User: How does a nanobody grip a site where exposed aromatic and aliphatic side chains lie among charged groups and loop backbone? Covering the greasy parts risks taking water away from their polar neighbors. My target is a PBP superfamily domain-containing protein from Pseudomonadota.

Target sequence: MSRVKSILYCILLLLAVGKAHANGHYEVVVHPDIHQETISVNVLRAIFSMRMKTWPNGHLIKVFVLPDDHPLHNDFAKEKLSVFPYQLRSTWDRLVFSGTGQAPFRVSSNEEMLKKIANTPGAIGYLETVYINDDLHVLKIK

Starting nanobody: DVQLVESGGGLVQPGGSLRLSCAASESISLYYFMAWYRQGPGEQRELVAVITDRGRTKYADSVKGRFTISRDNAKNMVYLLMSNLRPEDTAVYYCNRSGETPWGQGTQVTVSS

This is the structural model for those sequences.
């Protein structure tokens, strides 16, 4: 195998790693009807704690999460929301038991997250970069 | 999508009992909570009972002490045991995991003397 082909493979691997690390191994994703390109950390926290109910366009926010023990959920909660999964659960349980709000919808896998976000107006979730396609809109955190 | 199918309704006399069942198409252990709702004639749909994935429950005041929500994760079933039924409990009963549309067809409970 020529040295040129080896160098090209290394460059392609570096480019792939770079894309995979644009925002870590996952991104916050929304249904394409959400036209925002960025979101503040504080607004993101308000959304996932179920304090924020509507997008600026008036659509209801539909929040989707993976199971509490899923590694991606743990990473998202700690890295983007600066909370432990059990703190989110405590907040959601309080809302459910008060009768004043809804908890997030659960999905069981990255594939289900993709399907739900792509097909639900107003949806927001998070998804491993390898699953992201043109049916979703990536929302960058500022 | 998860499918939830309600059954077990029927006609009963005041003071009677029924057990409603909710069959899920996937593991219910992945949901933060499951709930029963009901909608009476000419009324809005109301929350009746909630059970979390860890078994914590809450009930509407109108059914507290008479109804018991439970779950069987192995069978993917949620139940509503209704005791000491009253005419005002007459409604279509729905199982749901977040008030999410679409709703199922529900199961009719009619309490009539």
């Amino acid at each position: 195998m020529s040295r040129v082909k080896s160098i090209l493979y290394c460059i392609l691997l570096l480019l792939a790693v770079g894309k995979a690390h644009a925002n870590g191994h996952y991104e916050v994703v929304v249904h394409p009807d959400i036209h925002q390109e960025t979101i503040s950390v504080n607004v993101l926290r308000a959304i996932f704690s179920m304090r924020m109910k509507t997008w600026p366009n008036g659509h209801l926010i539909k929040v989707f999460v993976l199971p509490d023990d899923h590694p991606l959920h743990n990473d998202f909660a700690k890295e983007k929301l600066s909370v432990f999964p059990y703190q989110l659960r405590s907040t959601w349980d309080r809302l459910v038991f008060s009768g004043t709000g809804q908890a997030p919808f659960r999905v069981s896998s990255n594939e289900e997250m993709l399907k739900k976000i792509a097909n639900t107006p107003g949806a927001i979730g998070y998804l491993e970069t390898v699953y992201i396609n043109d049916d979703l809109h990536v929302l960058k955190i500022k | 999508d998860v499918q939830l199918v309600e059954s077990g309704g029927g006609l009963v006399q005041p003071g009677g009992s029924l057990r409603l069942s909710c069959a899920a198409s996937e593991s219910i252990s992945l949901y933060y909570f499951m709930a029963w709702y009901r909608q009476g004639p000419g009324e809005q749909r109301e929350l009746v009972a909630v059970i979390t994935d860890r078994g914590r429950t809450k009930y509407a005041d109108s059914v507290k002490g008479r109804f018991t929500i439970s779950r069987d994760n192995a069978k993917n079933m949620v139940y509503l045991l209704m005791s000491n039924l009253r005419p005002e409990d007459t409604a279509v009963y729905y199982c749901n995991r977040s008030g999410e549309t679409p709703w199922g067809q529900g199961t009719q409970v009619t309490v009539s003397s």

Model: Numbering here runs sequentially along each chain, without an antibody scheme. At the start, the binder's CDR1 loop meets the target's Trp92 and Val96, CDR2 meets its Arg89 and Phe97, and CDR3 meets its Phe105. All structures and binding effects are computed rather than measured, and may be mistaken. Each step is compared with the baseline, the best design so far.

User: What happens with tyrosine in place of the binder's Phe33, in CDR1?

Model: The predicted effect is positive, and Tyr33 enters the baseline. Phenylalanine touches the target's Val96 and Ala103. Tyrosine keeps these, adds Trp92 and Phe97, and hydrogen-bonds to Arg89 and Asp93. A ring tipped with a hydroxyl seems to suit a greasy patch with a charged rim.

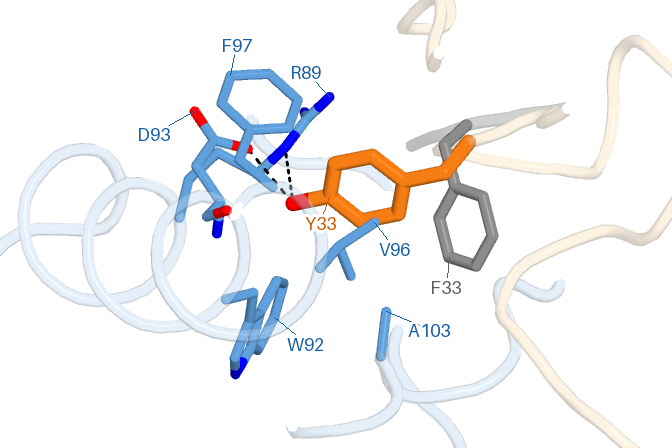
Tyrosine in place of Phe33 near the target's Arg89, Trp92, Asp93 and Val96, with the old side chain gray, the new one orange and target residues blue. In every panel, a dashed line is a polar contact in that particular model; some don't hold up in repeat predictions, and the text doesn't count them.

User: And glutamine in place of its neighbor, Tyr32?

Model: It scores below the baseline. Tyr32 lies against the target's Val65, Arg89, Trp92 and Arg106 and hydrogen-bonds to Leu66 and Asp68. Glutamine bonds to Arg89 and the Pro104 backbone, but retains only Arg106 as a packing partner, and binder Asp53 loses its salt bridge. The new bonds apparently cannot replace a ring's broad surface.

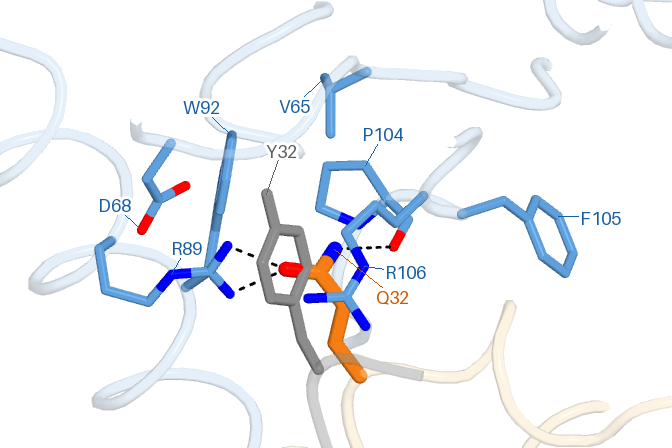
Glutamine in place of Tyr32, with the target's Val65, Asp68, Arg89, Trp92 and Arg106.

User: What about tryptophan in place of Tyr32, together with valine in place of Tyr33?

Model: The pair underperforms badly in silico. Both tyrosines contact the target's Arg89 and Trp92, whereas the variant has no reliable pose. Tryptophan may be too bulky or valine too short, but their effects cannot be separated.

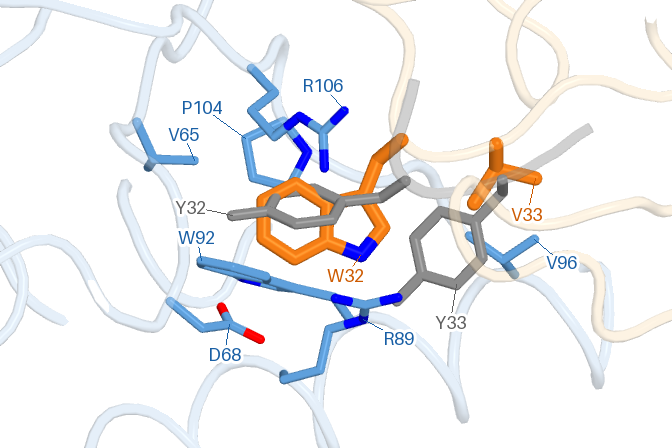
Tryptophan and valine in place of Tyr32 and Tyr33, with the target's Val65, Arg89, Trp92 and Val96.

User: How does serine in place of Tyr33 fare?

Model: It is predicted to destabilize the complex severely, and no trustworthy arrangement emerges. Serine keeps a hydroxyl, but probably can neither reach the target's Asp93 nor fill the ring's space beside Trp92 and Val96.

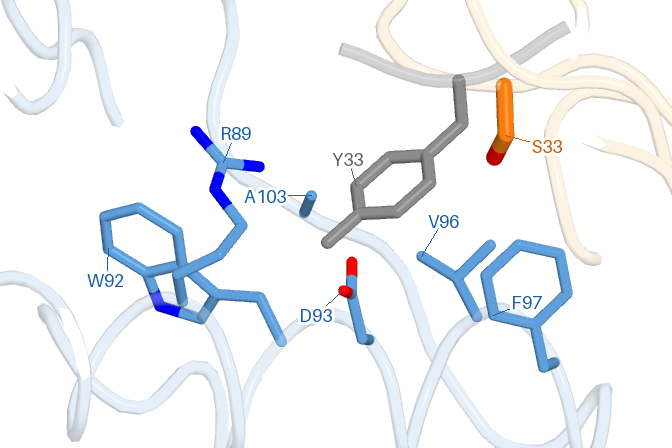
Serine in place of Tyr33, with the target's Trp92, Asp93, Val96 and Phe97.

User: And phenylalanine in place of Tyr32?

Model: This swap is predicted to be helpful and is carried forward. The hydrogen bonds to the target's Leu66 and Asp68 disappear, while the ring keeps Val65, Arg89, Trp92 and Arg106 and gains Pro104 and Phe105. Perhaps it settles more snugly without a hydroxyl to accommodate.

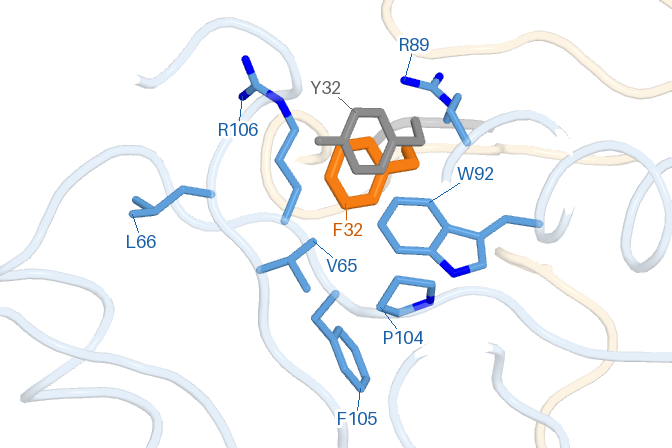
Phenylalanine in place of Tyr32, with the target's Val65, Trp92, Pro104 and Phe105.

User: Suppose we put histidine in place of Tyr33 and asparagine in place of Ser98, in CDR3?

Model: The predicted effect is strongly negative. Histidine touches only the target's Val96 and Ala103, giving up tyrosine's hydrogen bonds and its contacts with Trp92 and Phe97. Asparagine rests against Gln102 as serine does. Position 33 is thus the likelier cause, though this step does not isolate it.

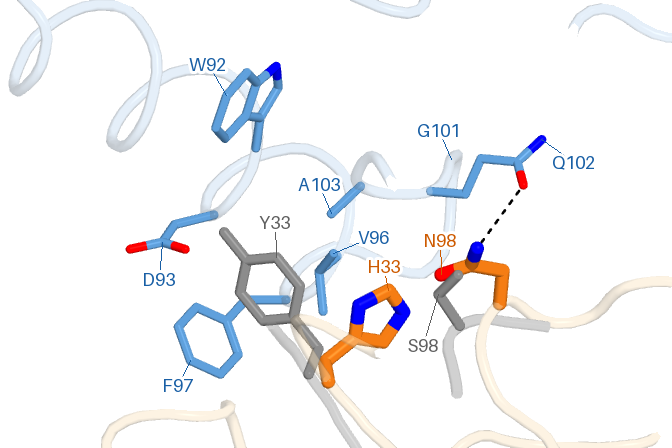
Histidine and asparagine in place of Tyr33 and Ser98, with the target's Asp93, Val96, Gln102 and Ala103.

User: What does asparagine in place of the binder's Gly99 do?

Model: It outperforms the baseline in silico, so Asn99 stays. Glycine only grazes the target's Gln102, while asparagine hydrogen-bonds to the backbone of the target's Gly99 and Thr100. Binder Arg97 also gains a bond to the Pro104 backbone, and binder Arg54 a salt bridge to Asp68. An amide can both donate and accept hydrogen bonds, which plausibly suits an exposed loop.

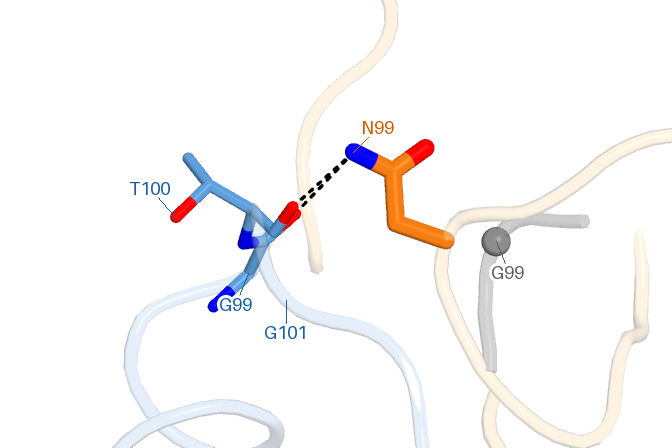
Asparagine in place of the binder's Gly99, with the target's Gly99, Thr100 and Gly101.

User: And glycine in place of Asp53, in CDR2?

Model: That is predicted to be very harmful, leaving the binder's placement uncertain. Aspartate forms a salt bridge with the target's Arg89, which glycine cannot do. Glycine may also loosen the loop.

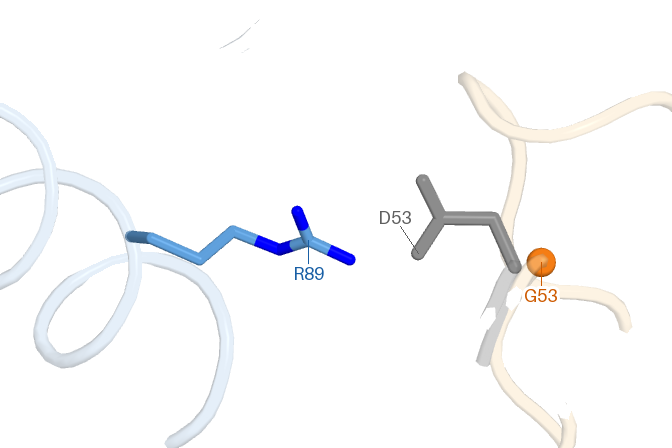
Glycine in place of Asp53, overlaid on the earlier design's pose, with the target's Arg89.

User: What about methionine in place of Tyr33, plus valine in place of the binder's Arg97?

Model: Together they score far below the baseline, with no dependable pose. Methionine lacks the ring and hydroxyl that meet the target's Trp92 and Asp93. Valine cannot reproduce arginine's side-chain bonding, and Arg97 bonds to the Ala103 and Pro104 backbone. Either loss could contribute.

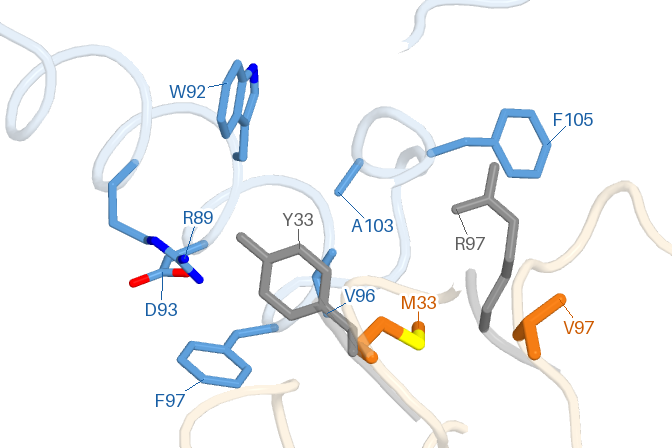
Methionine and valine in place of Tyr33 and Arg97, with the target's Trp92, Asp93, Ala103 and Phe105.

User: How about leucine in place of Lys58, in CDR2?

Model: The swap is predicted to be harmless but no help, so the baseline keeps lysine. Both side chains lean on the target's Phe97, suggesting that hydrocarbon surface matters more here than charge.

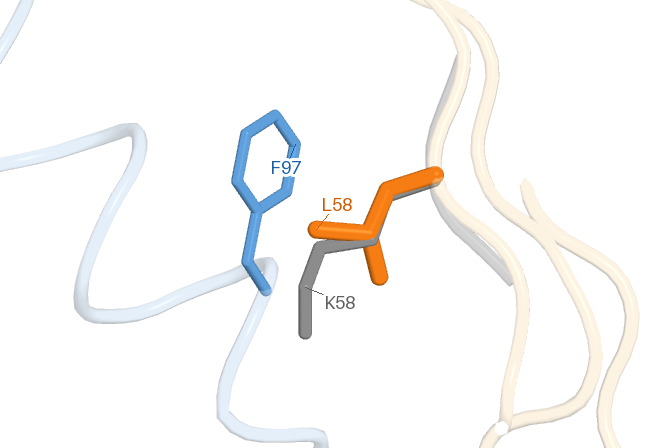
Leucine in place of Lys58, with the target's Phe97.

User: And lysine in place of Arg56, with threonine in place of Arg97?

Model: The pair is predicted to stabilize the complex, and both join the baseline. In CDR2, lysine preserves arginine's salt bridge to the target's Asp93 but loses its contact with Phe97. In CDR3, threonine makes no lasting contact, giving up Ala103, Pro104 and Phe105. However, binder Ser98 now touches the target's Val96 and pairs backbone to backbone with Ala103. Removing a long side chain may let CDR3 settle differently, but neither swap can be credited alone.

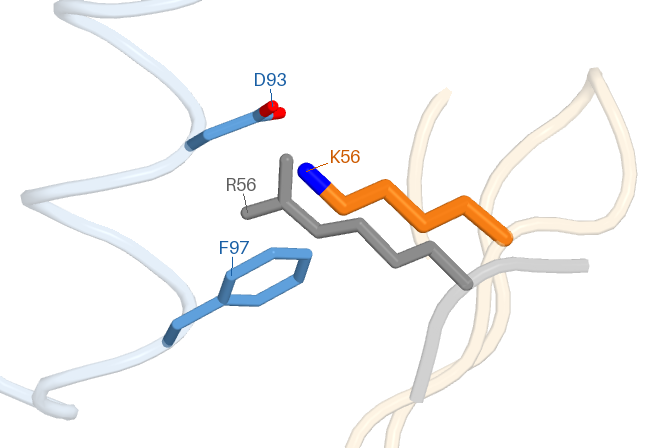
Lysine in place of Arg56, with the target's Asp93 and Phe97.

User: What follows from tryptophan in place of Tyr31, in CDR1?

Model: It falls far below the baseline in predicted score. Either ring sits against the target's Phe105, while binder Leu30 shifts from the target's Lys116 to Phe105. The larger ring may displace its neighbor, but the contacts hardly explain so large a drop.

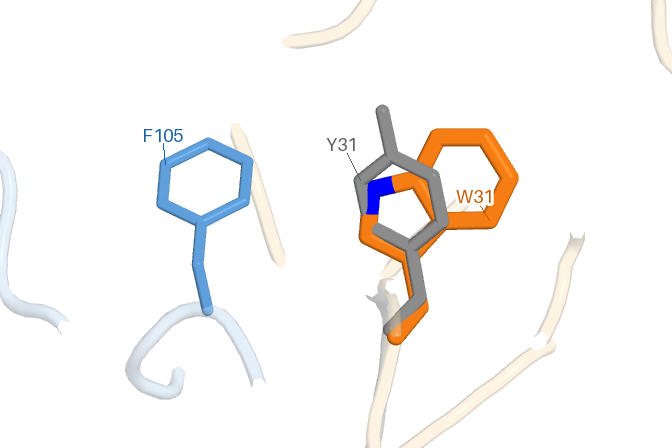
Tryptophan in place of Tyr31, with the target's Phe105.

User: And glycine back in place of Asn99?

Model: The predicted effect is negative. In the current baseline, Asn99 hydrogen-bonds to the target's Gln102 and the backbone of Ala103 and Pro104, and touches Phe105. Glycine holds none of these steadily. Asparagine's partners have changed since its introduction, yet it is favored in both settings.

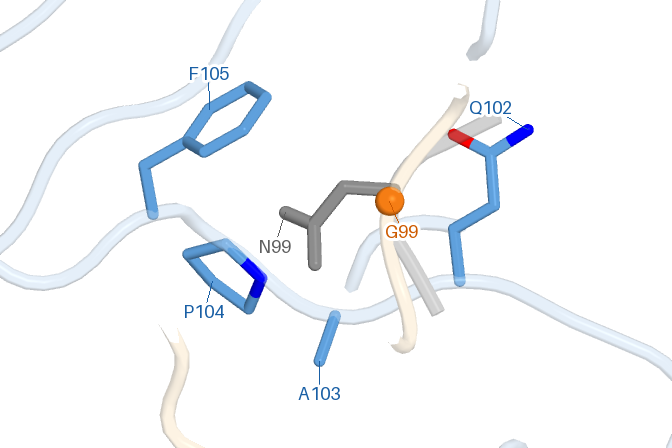
Glycine in place of Asn99, with the target's Gln102, Ala103, Pro104 and Phe105.

User: What about lysine in place of Tyr33?

Model: It is predicted to destabilize the complex greatly, and yields no convincing pose. Lysine could in principle pair with the target's Asp93, but it would probably fit poorly where the ring meets Trp92, Val96 and Phe97, and would bring positive charge near Arg89.

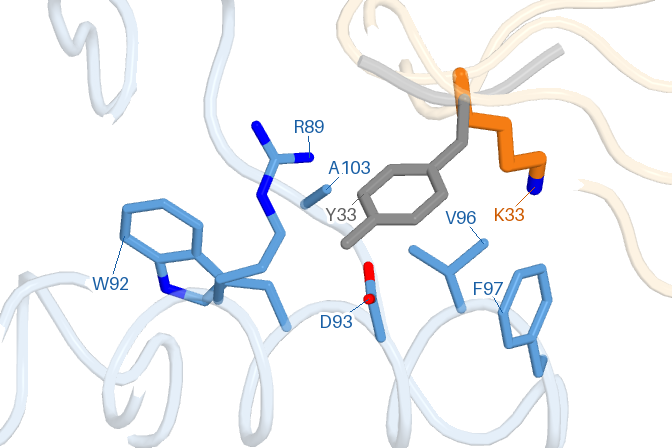
Lysine in place of Tyr33, with the target's Arg89, Trp92, Asp93 and Val96.

User: And tyrosine back in place of Phe32?

Model: This underperforms by a wide margin in silico. The ring keeps its packing partners and adds a hydrogen bond to the target's Leu66 backbone. However, binder Ser29 loses its bond to the target's Arg106, and binder Arg54 approaches the like-charged Arg89. Accommodating the hydroxyl may cost more than its bond returns, although these small changes only partly explain the result.

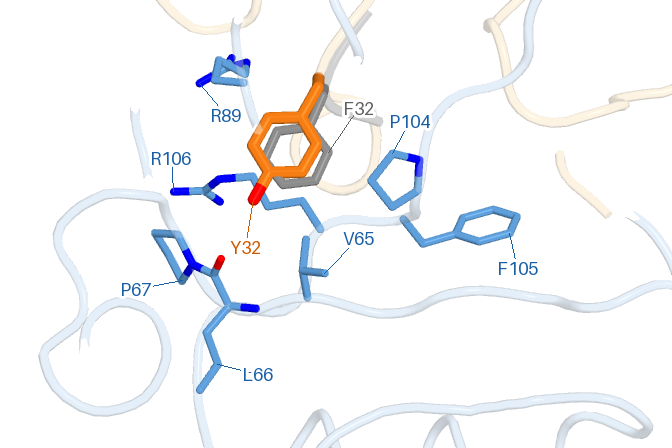
Tyrosine in place of Phe32, with the target's Val65, Leu66, Arg89 and Arg106.

User: How do leucine in place of Asp53 and glycine in place of Glu100 fare together?

Model: They are predicted to be very harmful. Asp53 now forms salt bridges with the target's Arg89 and Arg106, whereas leucine merely brushes Arg106. In CDR3, Glu100 packs and hydrogen-bonds with the target's Gln102, which glycine scarcely reaches. Binder Phe32 also loses Trp92 and Pro104. Losing the acid at 53 fits the earlier glycine result there, but both swaps may matter.

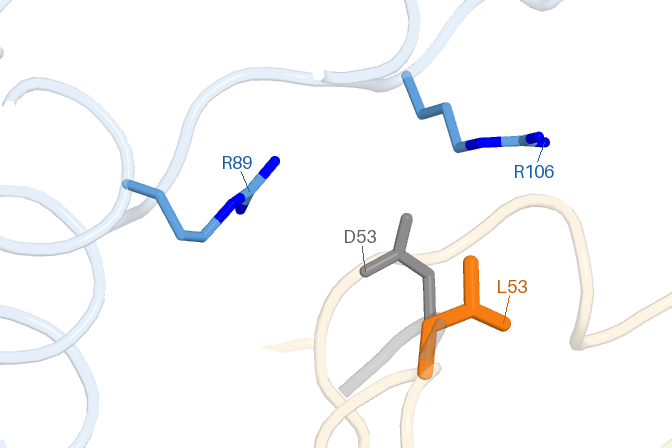
Leucine in place of Asp53, with the target's Arg89 and Arg106.

User: And lysine in place of Leu30, in CDR1?

Model: It scores below the baseline, which keeps leucine. The backbone hydrogen bond to the target's Arg106 survives, but leucine's packing against Lys116 gives way to neighboring positive charges. Repulsion is a likely cause, and binder Phe32 again loses touch with Trp92.

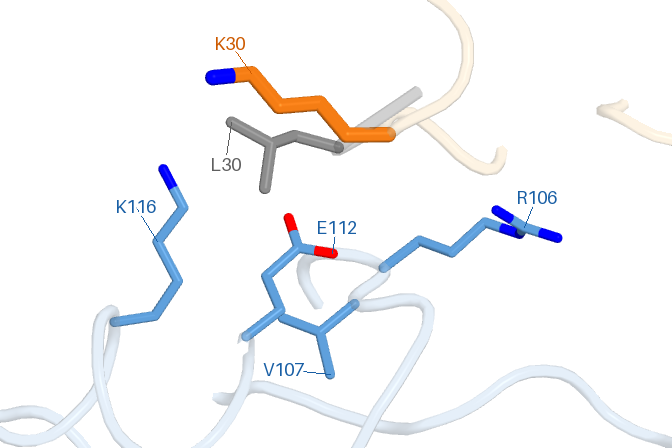
Lysine in place of Leu30, with the target's Arg106, Glu112 and Lys116.

User: Which design comes out best overall?

Model: The one carrying Phe32, Tyr33, Lys56, Thr97 and Asn99. It scores far above the start, and its interface is predicted with confidence.

Final nanobody: DVQLVESGGGLVQPGGSLRLSCAASESISLYFYMAWYRQGPGEQRELVAVITDRGKTKYADSVKGRFTISRDNAKNMVYLLMSNLRPEDTAVYYCNTSNETPWGQGTQVTVSS

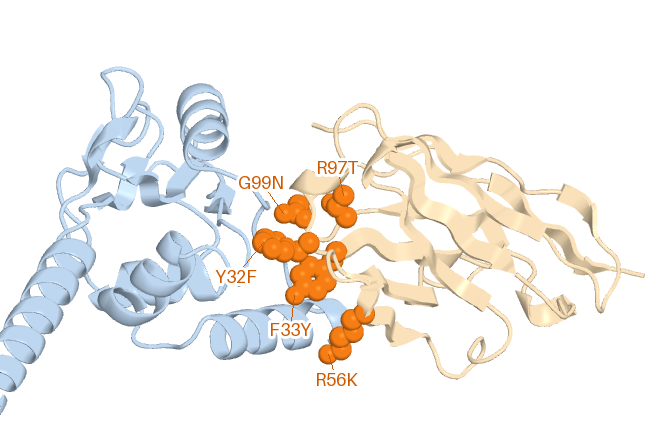
The whole final complex, with the target pale blue, the binder pale orange and the side chains that differ from the start as orange spheres.

User: So what does this target want from a binder?

Model: The predictions favor adjacent CDR1 rings with different jobs: phenylalanine at 32 among the target's Val65, Trp92 and Pro104, and tyrosine at 33, covering Val96 and Phe97 while bonding to Asp93. They favor aspartate at binder position 53, facing the target's Arg89 and Arg106, and asparagine at 99, bonding along the target's loop from Gln102 to Pro104. Lysine at 56, opposite Asp93, and threonine at 97 are supported only as a pair, while 58 accepts lysine or leucine.

They disfavor serine or lysine at 33, tyrosine or glutamine at 32, tryptophan at 31, lysine at 30 beside the target's Lys116, and glycine at 53 or 99. Above all, they favor judging each polar group by its surroundings, since the same hydroxyl is predicted to help at 33 and harm at 32.